Client: A tryptophan on one of the target's helices stands out at this site, where the nanobody's CDR3 loop meets it. The target is a cytochrome b5 heme-binding domain-containing protein from Mycena.

Target sequence: MPTAGEKKYPLILPPPQQGINADLDARLSTLPVIRLGELTASDDEDLSHRTLVGLKGYVFDLTTMHKSFESDKPFRNYASKDISYALTKYSTLPEDVNVSGYNDLSPTELETLDNWVSVFLLRFAVVGTLAHTT

Starting nanobody: QVQLVESGGGSVQPGESLRLSCQASGRPFSIFITAWYRQAPGKQRELVARIYRDGTTKYGDSAWGRFTISRDNTRNTVYLQMTSLNVEDTAVYYCNGNLLNERNIFRFEEYWGRGTQVTVSS

Structure prediction before any mutation:
């Protein structure tokens, strides 16, 4: 039985890292194309030891966030998932990850998603692109 | 400081209706994902209804077609309109608020009310 009250879990992102995605536009075509199922079980030896997260077609390396992905944290549901929809909804719920169809977002929702992408691009390396579902 | 206070519970007969209210202090409901959960004696807590920040809704299997969640931002209140109540709806109903705050230090916050009893009996 839950008791009245509050719980707070900081999502402490690493600080912006200058140059972490330097020349990304030029490099995109050389990065691995990763299927959604491969986020958890990549055959790529370099990627198999990382915690990968999909966001708006990018695959980010969030291995530094391992403490946030512990089983008792609300962010545990993000690890190895496409979190585009979840972040657009400001949700950590398991039913809101790996949801396709973020291409149908309203302009306001798309702005929210793009703001999150900007936050991630400053803080996490892009290590691949996510295979589109169409 | 956020506090969630439920009201509107009580005893009713099968087939009757109730409206539960959840009022927040400290922060506007417009920035929360807000939900009603319920727990009957001896059962696990289950989702009844959820309303996201953008106003979209989701319903648990037991509530489908009979219950409606809504939000009034001017009163900072979330409602659960329950109709066609039956004895299996007897439970404590809890208001829950979730907030992923991106403004300062990107923080997940979760709030629970104390619950309100709903009893359906003939």
């Amino acid at each position: 039985m839950p008791t009245a009250g509050e719980k707070k879990y900081p999502l402490i992102l690493p600080p912006p890292q200058q140059g972490i995605n330097a020349d990304l536009d030029a490099r995109l075509s050389t990065l691995p194309v990763i299927r959604l199922g491969e986020l958890t079980a990549s055959d790529d030896e370099d990627l198999s030891h990382r915690t990968l997260v999909g966001l708006k077609g990018y695959v980010f390396d969030l291995t530094t966030m391992h403490k946030s992905f512990e089983s008792d944290k609300p962010f545990r549901n993000y690890a190895s998932k496409d979190i585009s929809y979840a972040l657009t909804k400001y949700s950590t719920l398991p039913e809101d990850v790996n949801v396709s169809g973020y291409n149908d977002l309203s302009p306001t929702e798309l702005e929210t998603l793009d703001n999150w992408v900007s936050v991630f691009l400053l803080r996490f390396a892009v290590v691949g692109t996510l295979a589109h579902t169409t | 400081q956020v506090q969630l206070v439920e009201s509107g519970g009580g005893s009713v007969q099968p087939g009757e209706s109730l409206r539960l209210s959840c009022q927040a202090s400290g922060r506007p409901f417009s920035i929360f994902i807000t939900a009603w959960y319920r727990q009957a004696p001896g059962k696990q807590r289950e989702l009844v209804a959820r309303i996201y920040r953008d106003g979209t809704t989701k319903y648990g299997d037991s509530a489908w077609g009979r219950f409606t969640i809504s939000r009034d931002n001017t009163r900072n209140t979330v409602y659960l309109q329950m109709t066609s109540l039956n004895v299996e709806d007897t439970a404590v109903y809890y208001c829950n608020g979730n907030l992923l705050n991106e403004r300062n230090i990107f923080r997940f916050e979760e709030y629970w009310g104390r619950g309100t009893q709903v009893t359906v009996s003939s």

Consultant: That is target W116. Numbering runs sequentially along each chain, with no antibody scheme. Every structure and change in binding here is predicted, and none is measured.

Client: The starting design is our reference. Round one is D54T in CDR2. Binder D54 forms a salt bridge with target K89, near the like charge of target E109.

Consultant: It ranks worse, and the variant cannot be placed reliably. Threonine has no charge to pair with K89, which probably matters more than relieving repulsion.

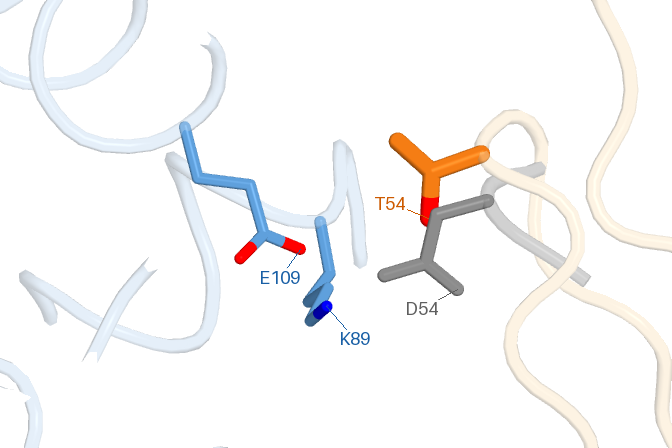
D54T near target K89 and E109, with the old side chain gray, the new one orange and target residues blue. Dashes in these pictures mark polar contacts in a single prediction; a bond that most other predictions lack is treated as absent in the text.

Client: What about E110N in CDR3? Binder E110 has a backbone-to-backbone hydrogen bond with target K7.

Consultant: Computed binding goes down, and the pose is uncertain. Asparagine could make the same backbone bond, so that contact doesn't explain the loss.

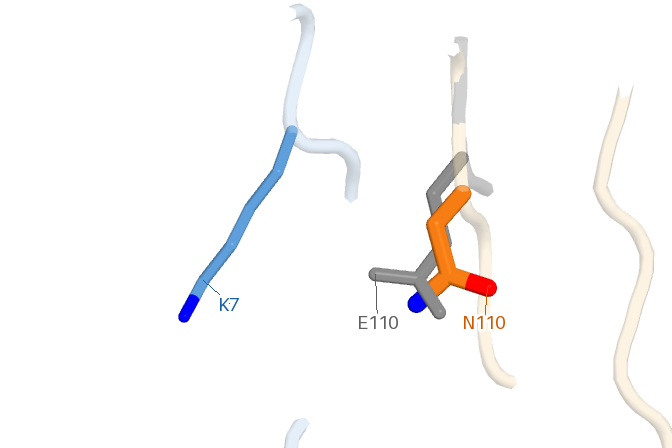
E110N beside target K7.

Client: Next come R53S, L100K and F106L. Binder R53 touches target Y90, and L100 touches F75 and Y90. F106 lies against target L11, L13 and W116, with a backbone bond to L11.

Consultant: The calculation strongly disfavors them and gives no dependable pose. A lysine charge among aromatic rings could be costly, but no mutation is isolated.

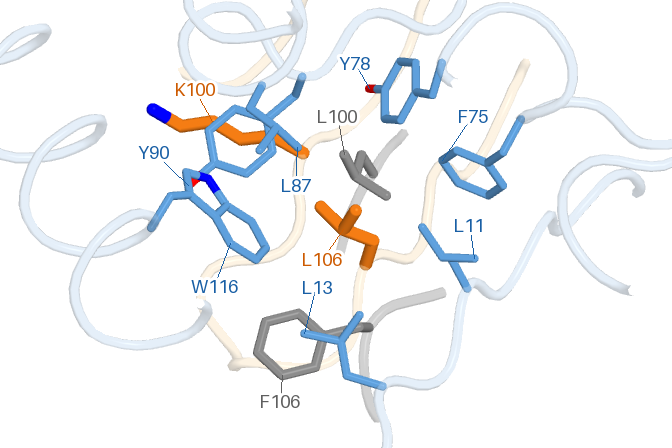
F106L and L100K with target L11, L13, F75, Y90 and W116.

Client: And I33L in CDR1, where the isoleucine rests on target S91?

Consultant: That ranks better and becomes the reference. Leucine keeps S91 and adds target L93. Branching farther from the backbone seems to help it reach this hydrophobic neighbor.

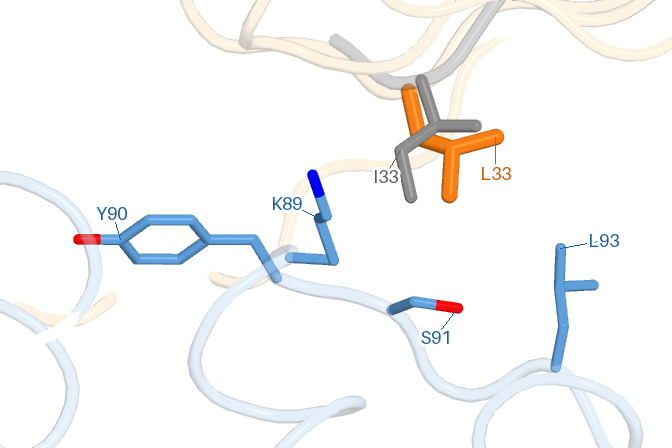
I33L with target K89, Y90, S91 and L93.

Client: Now D54G, R107Y and Y111F. Binder D54 pairs with target K89, while R107 now touches target P10 and Y111 touches E6.

Consultant: This is expected to be a much weaker binder. The new aromatics keep those partners, but glycine makes no lasting contact. Binder E109 gains a salt bridge to target K8 while nearing the like charge of E6. Losing the K89 pairing is a plausible contributor.

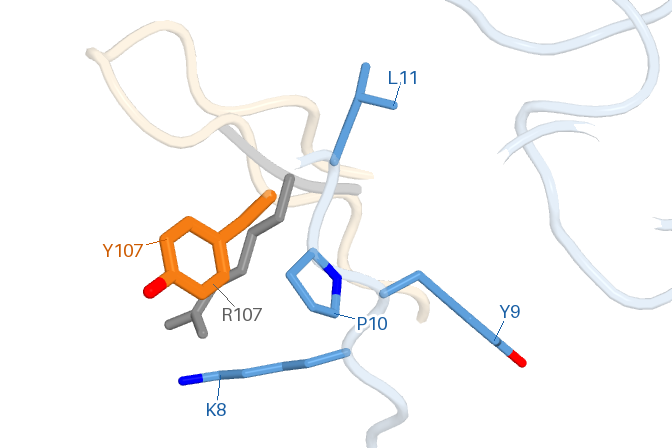
R107Y beside target K8, Y9, P10 and L11.

Client: How about E102W, F106L and R107K? Binder E102 hydrogen-bonds to target Y90 and touches W116. F106 contacts target L11, L13 and W116, and R107 contacts P10.

Consultant: They outperform the reference in silico, and all are carried forward. W102 trades Y90 for target V119 and keeps W116, which binder L100 leaves. L106 retains its contacts and adds target F75, while K107 only grazes the target. An indole plausibly suits this hydrophobic helix better than a carboxylate, though the credit is shared.

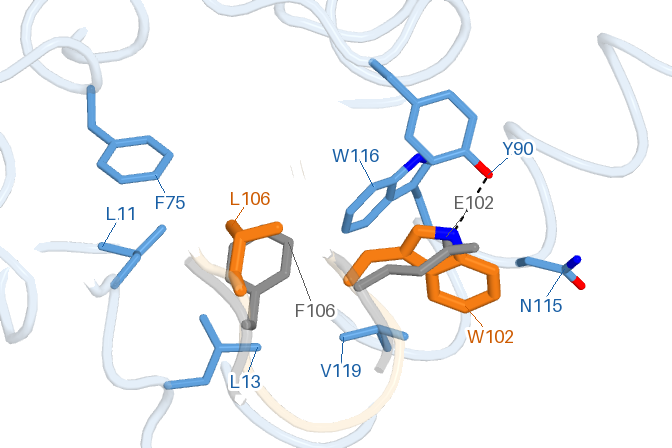
F106L and E102W with target L11, L13, F75, Y90, W116 and V119.

Client: Then L33I, L100I and L106G. Binder L33 touches target S91 and L93; L100 touches F75, Y90 and T92; L106 touches L11, L13, F75 and W116.

Consultant: The variant ranks far worse, with no trustworthy placement. It undoes the earlier gain at 33 and strips the side chain from 106, so lost hydrophobic packing is a likely cause.

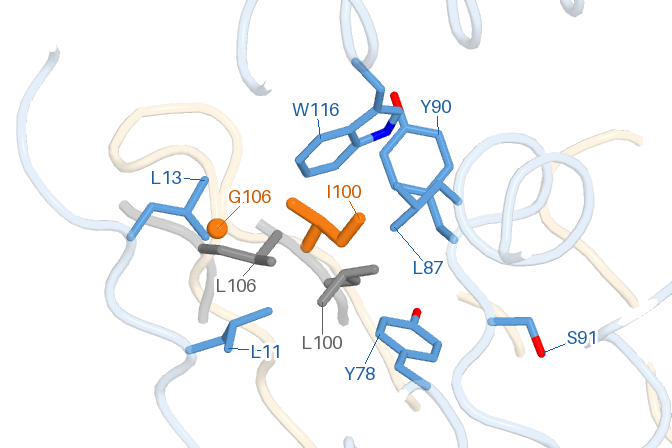
L100I and L106G with target L11, L13, Y90 and W116.

Client: What of P28A in CDR1 with N101Y in CDR3? Neither original residue keeps steady contact with the target.

Consultant: Computed binding rises sharply, making this the reference. A28 stays clear of the target and Y101 just brushes target W116, but the binder repositions. Binder T56 gains a hydrogen bond to target K89, L100 regains W116, and W102 reaches F120. The backbone bonds from binder L106 and F108 to target L11 and Y9 disappear. The benefit may be indirect, through loop shape, and can't be assigned to either mutation.

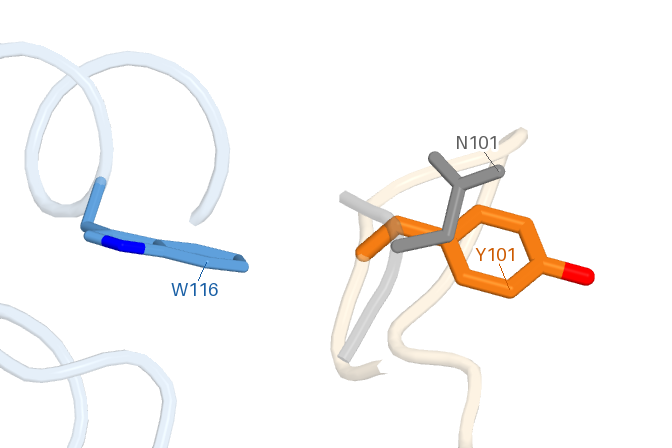
N101Y beside target W116.

Client: Next are L33F and Y52L. Binder L33 sits on target S91 and L93. Y52 lies against target K89 and D96 and hydrogen-bonds to D96.

Consultant: They underperform badly in silico, leaving the pose unresolved. Leucine cannot supply the tyrosine's hydrogen bond, and phenylalanine may crowd position 33.

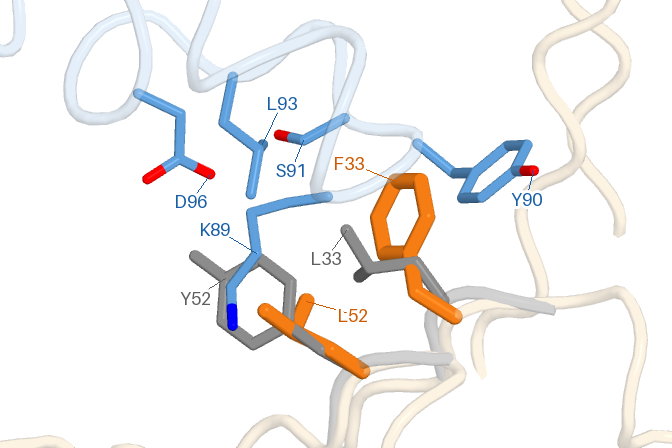
L33F and Y52L, laid onto the earlier pose, with target K89, S91, L93 and D96.

Client: And D54S with N104T? Binder D54 bridges to target K89, and N104 has a hydrogen bond with target R123 involving the backbone.

Consultant: The pair ranks worse. Both replacements merely skim those partners, while binder L33 loses target L93 and L100 loses W116. Weakened polar anchors may loosen the nearby packing.

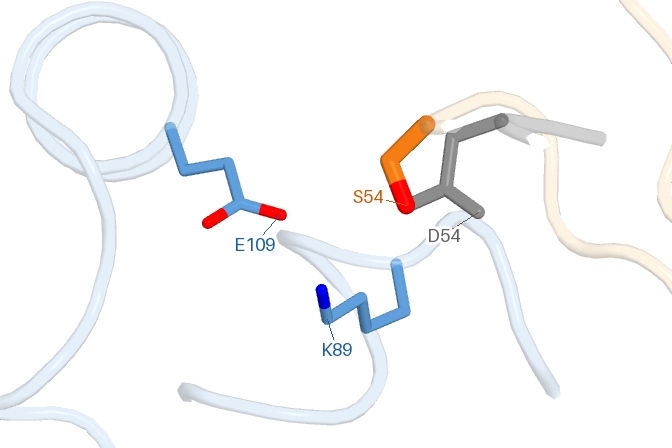
D54S near target K89 and E109.

Client: What does N104Q do alone, given that bond to target R123?

Consultant: Computed binding falls steeply. Glutamine finds no stable contact, and the binder moves. L100 swaps target W116 for T92, W102 loses F120, and T56 loses K89, while the framework meets target P2. Asparagine may support a loop turn that the longer amide cannot.

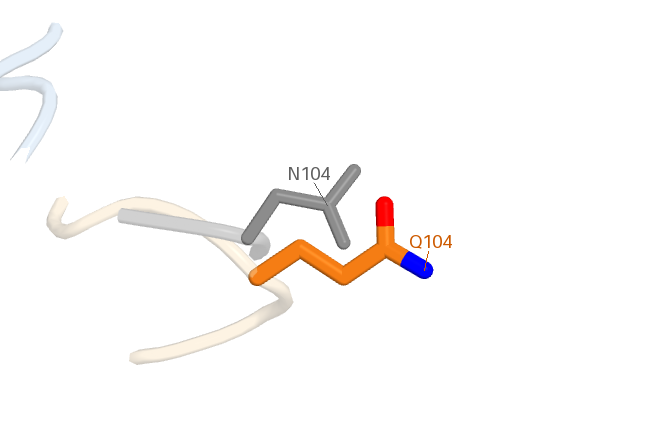
N104Q, with the old binder laid onto the new pose and no target residue close enough to draw.

Client: Now L33V and W102I. Binder L33 touches target S91 and L93, and W102 spans target W116, V119, F120, R123 and F124.

Consultant: These are heavily disfavored by the calculation. V33 only grazes target K89 and Y90, I102 keeps just W116 and V119, and binder I105 loses R123. Both replacements seem too small to cover the same surface.

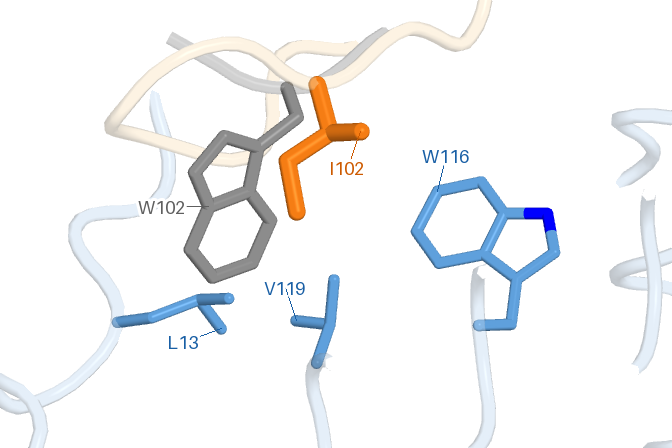
W102I, with the old binder laid onto the new pose, near target L13, W116 and V119.

Client: What about Y52W, R53L and Y101F? Binder Y52 bonds to target D96, R53 rests on Y90, and Y101 lightly touches W116.

Consultant: Expect a far weaker binder, with no reliable pose to inspect. As in the Y52L round, the hydroxyl that can bond to D96 is gone, but neither round isolates it.

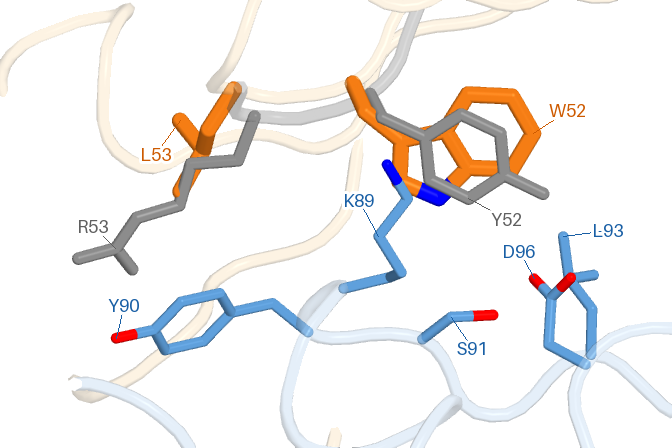
Y52W and R53L, laid onto the earlier pose, with target K89, Y90 and D96.

Client: Then Y101S, W102E and K107R. Binder Y101 brushes target W116, W102 covers the stretch from W116 to F124, and K107 brushes F75.

Consultant: The result ranks much worse. S101 has no lasting contact, E102 keeps only W116, and R107 skims target Y9 and P10. In an altered pose, binder L106 regains its backbone bond to target L11, while N104 loses R123 and I105 loses M65. Removing aromatic bulk probably weakens the hold on the helix.

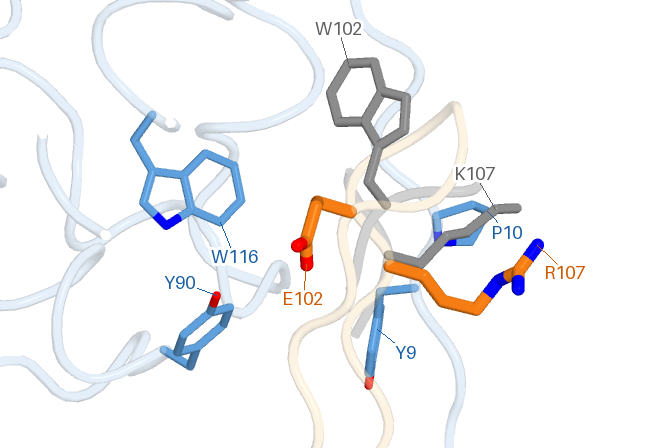
W102E and K107R, with the old binder laid onto the new pose, near target Y9, P10, Y90 and W116.

Client: And L106T? In the reference, binder L106 nestles among target M65, F75, Y78 and W116.

Consultant: It underperforms by a wide margin in silico. The binder resettles, with T106 against target L11 and L13 and the backbone bonds to L11 and Y9 restored. W102 loses target F120, R123 and F124. Small, polar threonine probably cannot fill the hydrophobic pocket, and the backbone pairing doesn't appear to compensate.

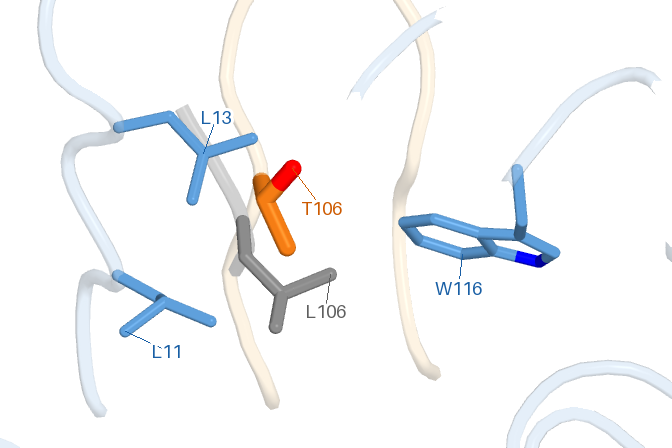
L106T, with the old binder laid onto the new pose, near target L11, L13 and W116.

Client: How does I105T fare? Binder I105 leans on target M65 and R123.

Consultant: It ranks about the same, so the reference stays. Threonine lightly touches those residues and target F124, and binder T56 loses its bond to K89. Neither that bond nor close packing at 105 seems essential.

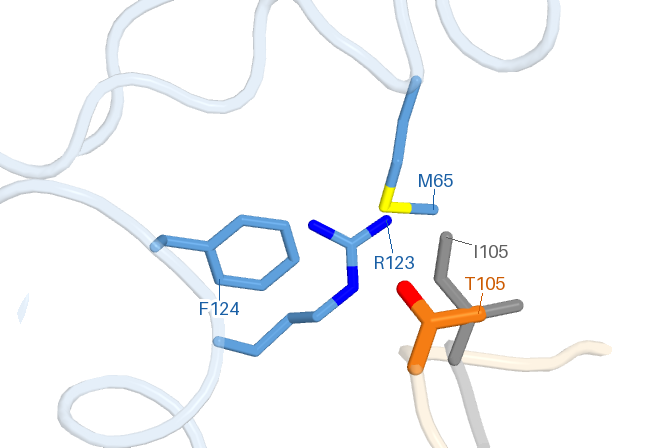
I105T with target M65, R123 and F124.

Client: What about R53Y with D54Q? Binder R53 lies on target Y90, and D54 pairs with K89.

Consultant: Computed binding declines. Y53 keeps Y90, while Q54 touches target E109 and bonds to the backbone of T88. Other contacts are exchanged, with the binder gaining target I12 and F120 contacts while L33 loses L93. A neutral hydrogen bond seems a poor substitute for the salt bridge, though R53Y may contribute.

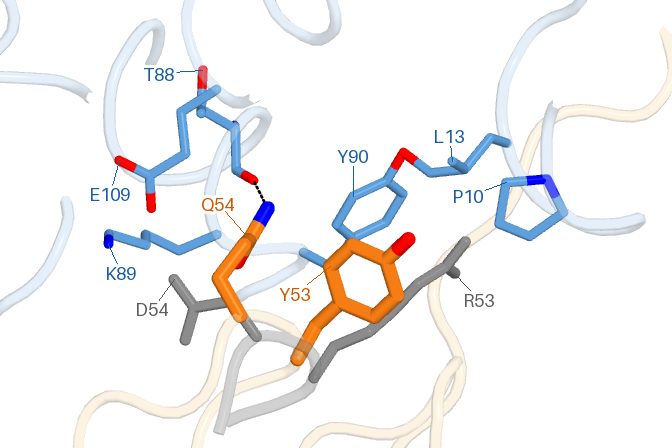
D54Q and R53Y with target T88, K89, Y90 and E109.

Client: Which design is best overall?

Consultant: The reference from round eight, carrying P28A, I33L, N101Y, E102W, F106L and R107K. It ranks far better than the start, and its predicted interface is confident.

Final sequence: QVQLVESGGGSVQPGESLRLSCQASGRAFSIFLTAWYRQAPGKQRELVARIYRDGTTKYGDSAWGRFTISRDNTRNTVYLQMTSLNVEDTAVYYCNGNLLYWRNILKFEEYWGRGTQVTVSS

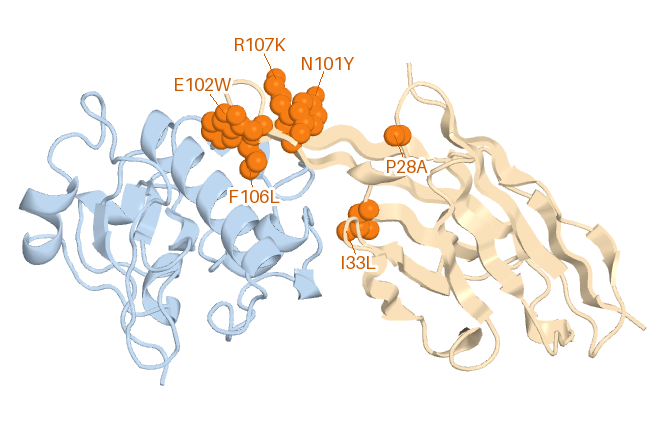
The final complex, with the target pale blue, the binder pale orange and side chains that differ from the start as orange spheres.

Client: So what does this target want from a binder?

Consultant: The predictions favor hydrophobic CDR3 side chains around target W116: tryptophan at binder 102 along the helix, leucine at 106 among M65, F75 and Y78, and leucine at 100 against F75 and Y90. Binder F108 adds packing on target P74, F75 and T92, though it is never varied. Leucine at 33 reaches target L93, and asparagine at 104 may shape the loop beside R123. A28 and Y101 are supported only as a pair.

In CDR2, they favor aspartate at 54 for target K89 and, less certainly, tyrosine at 52 for D96. Binder R50 and K58 add salt bridges to target E95 and D96.

Position 105 tolerates threonine. The predictions argue against neutralizing 54, putting small or polar residues at 102 or 106, replacing N104 or E110, and trading the hold on the helix for backbone bonds to target Y9 and L11.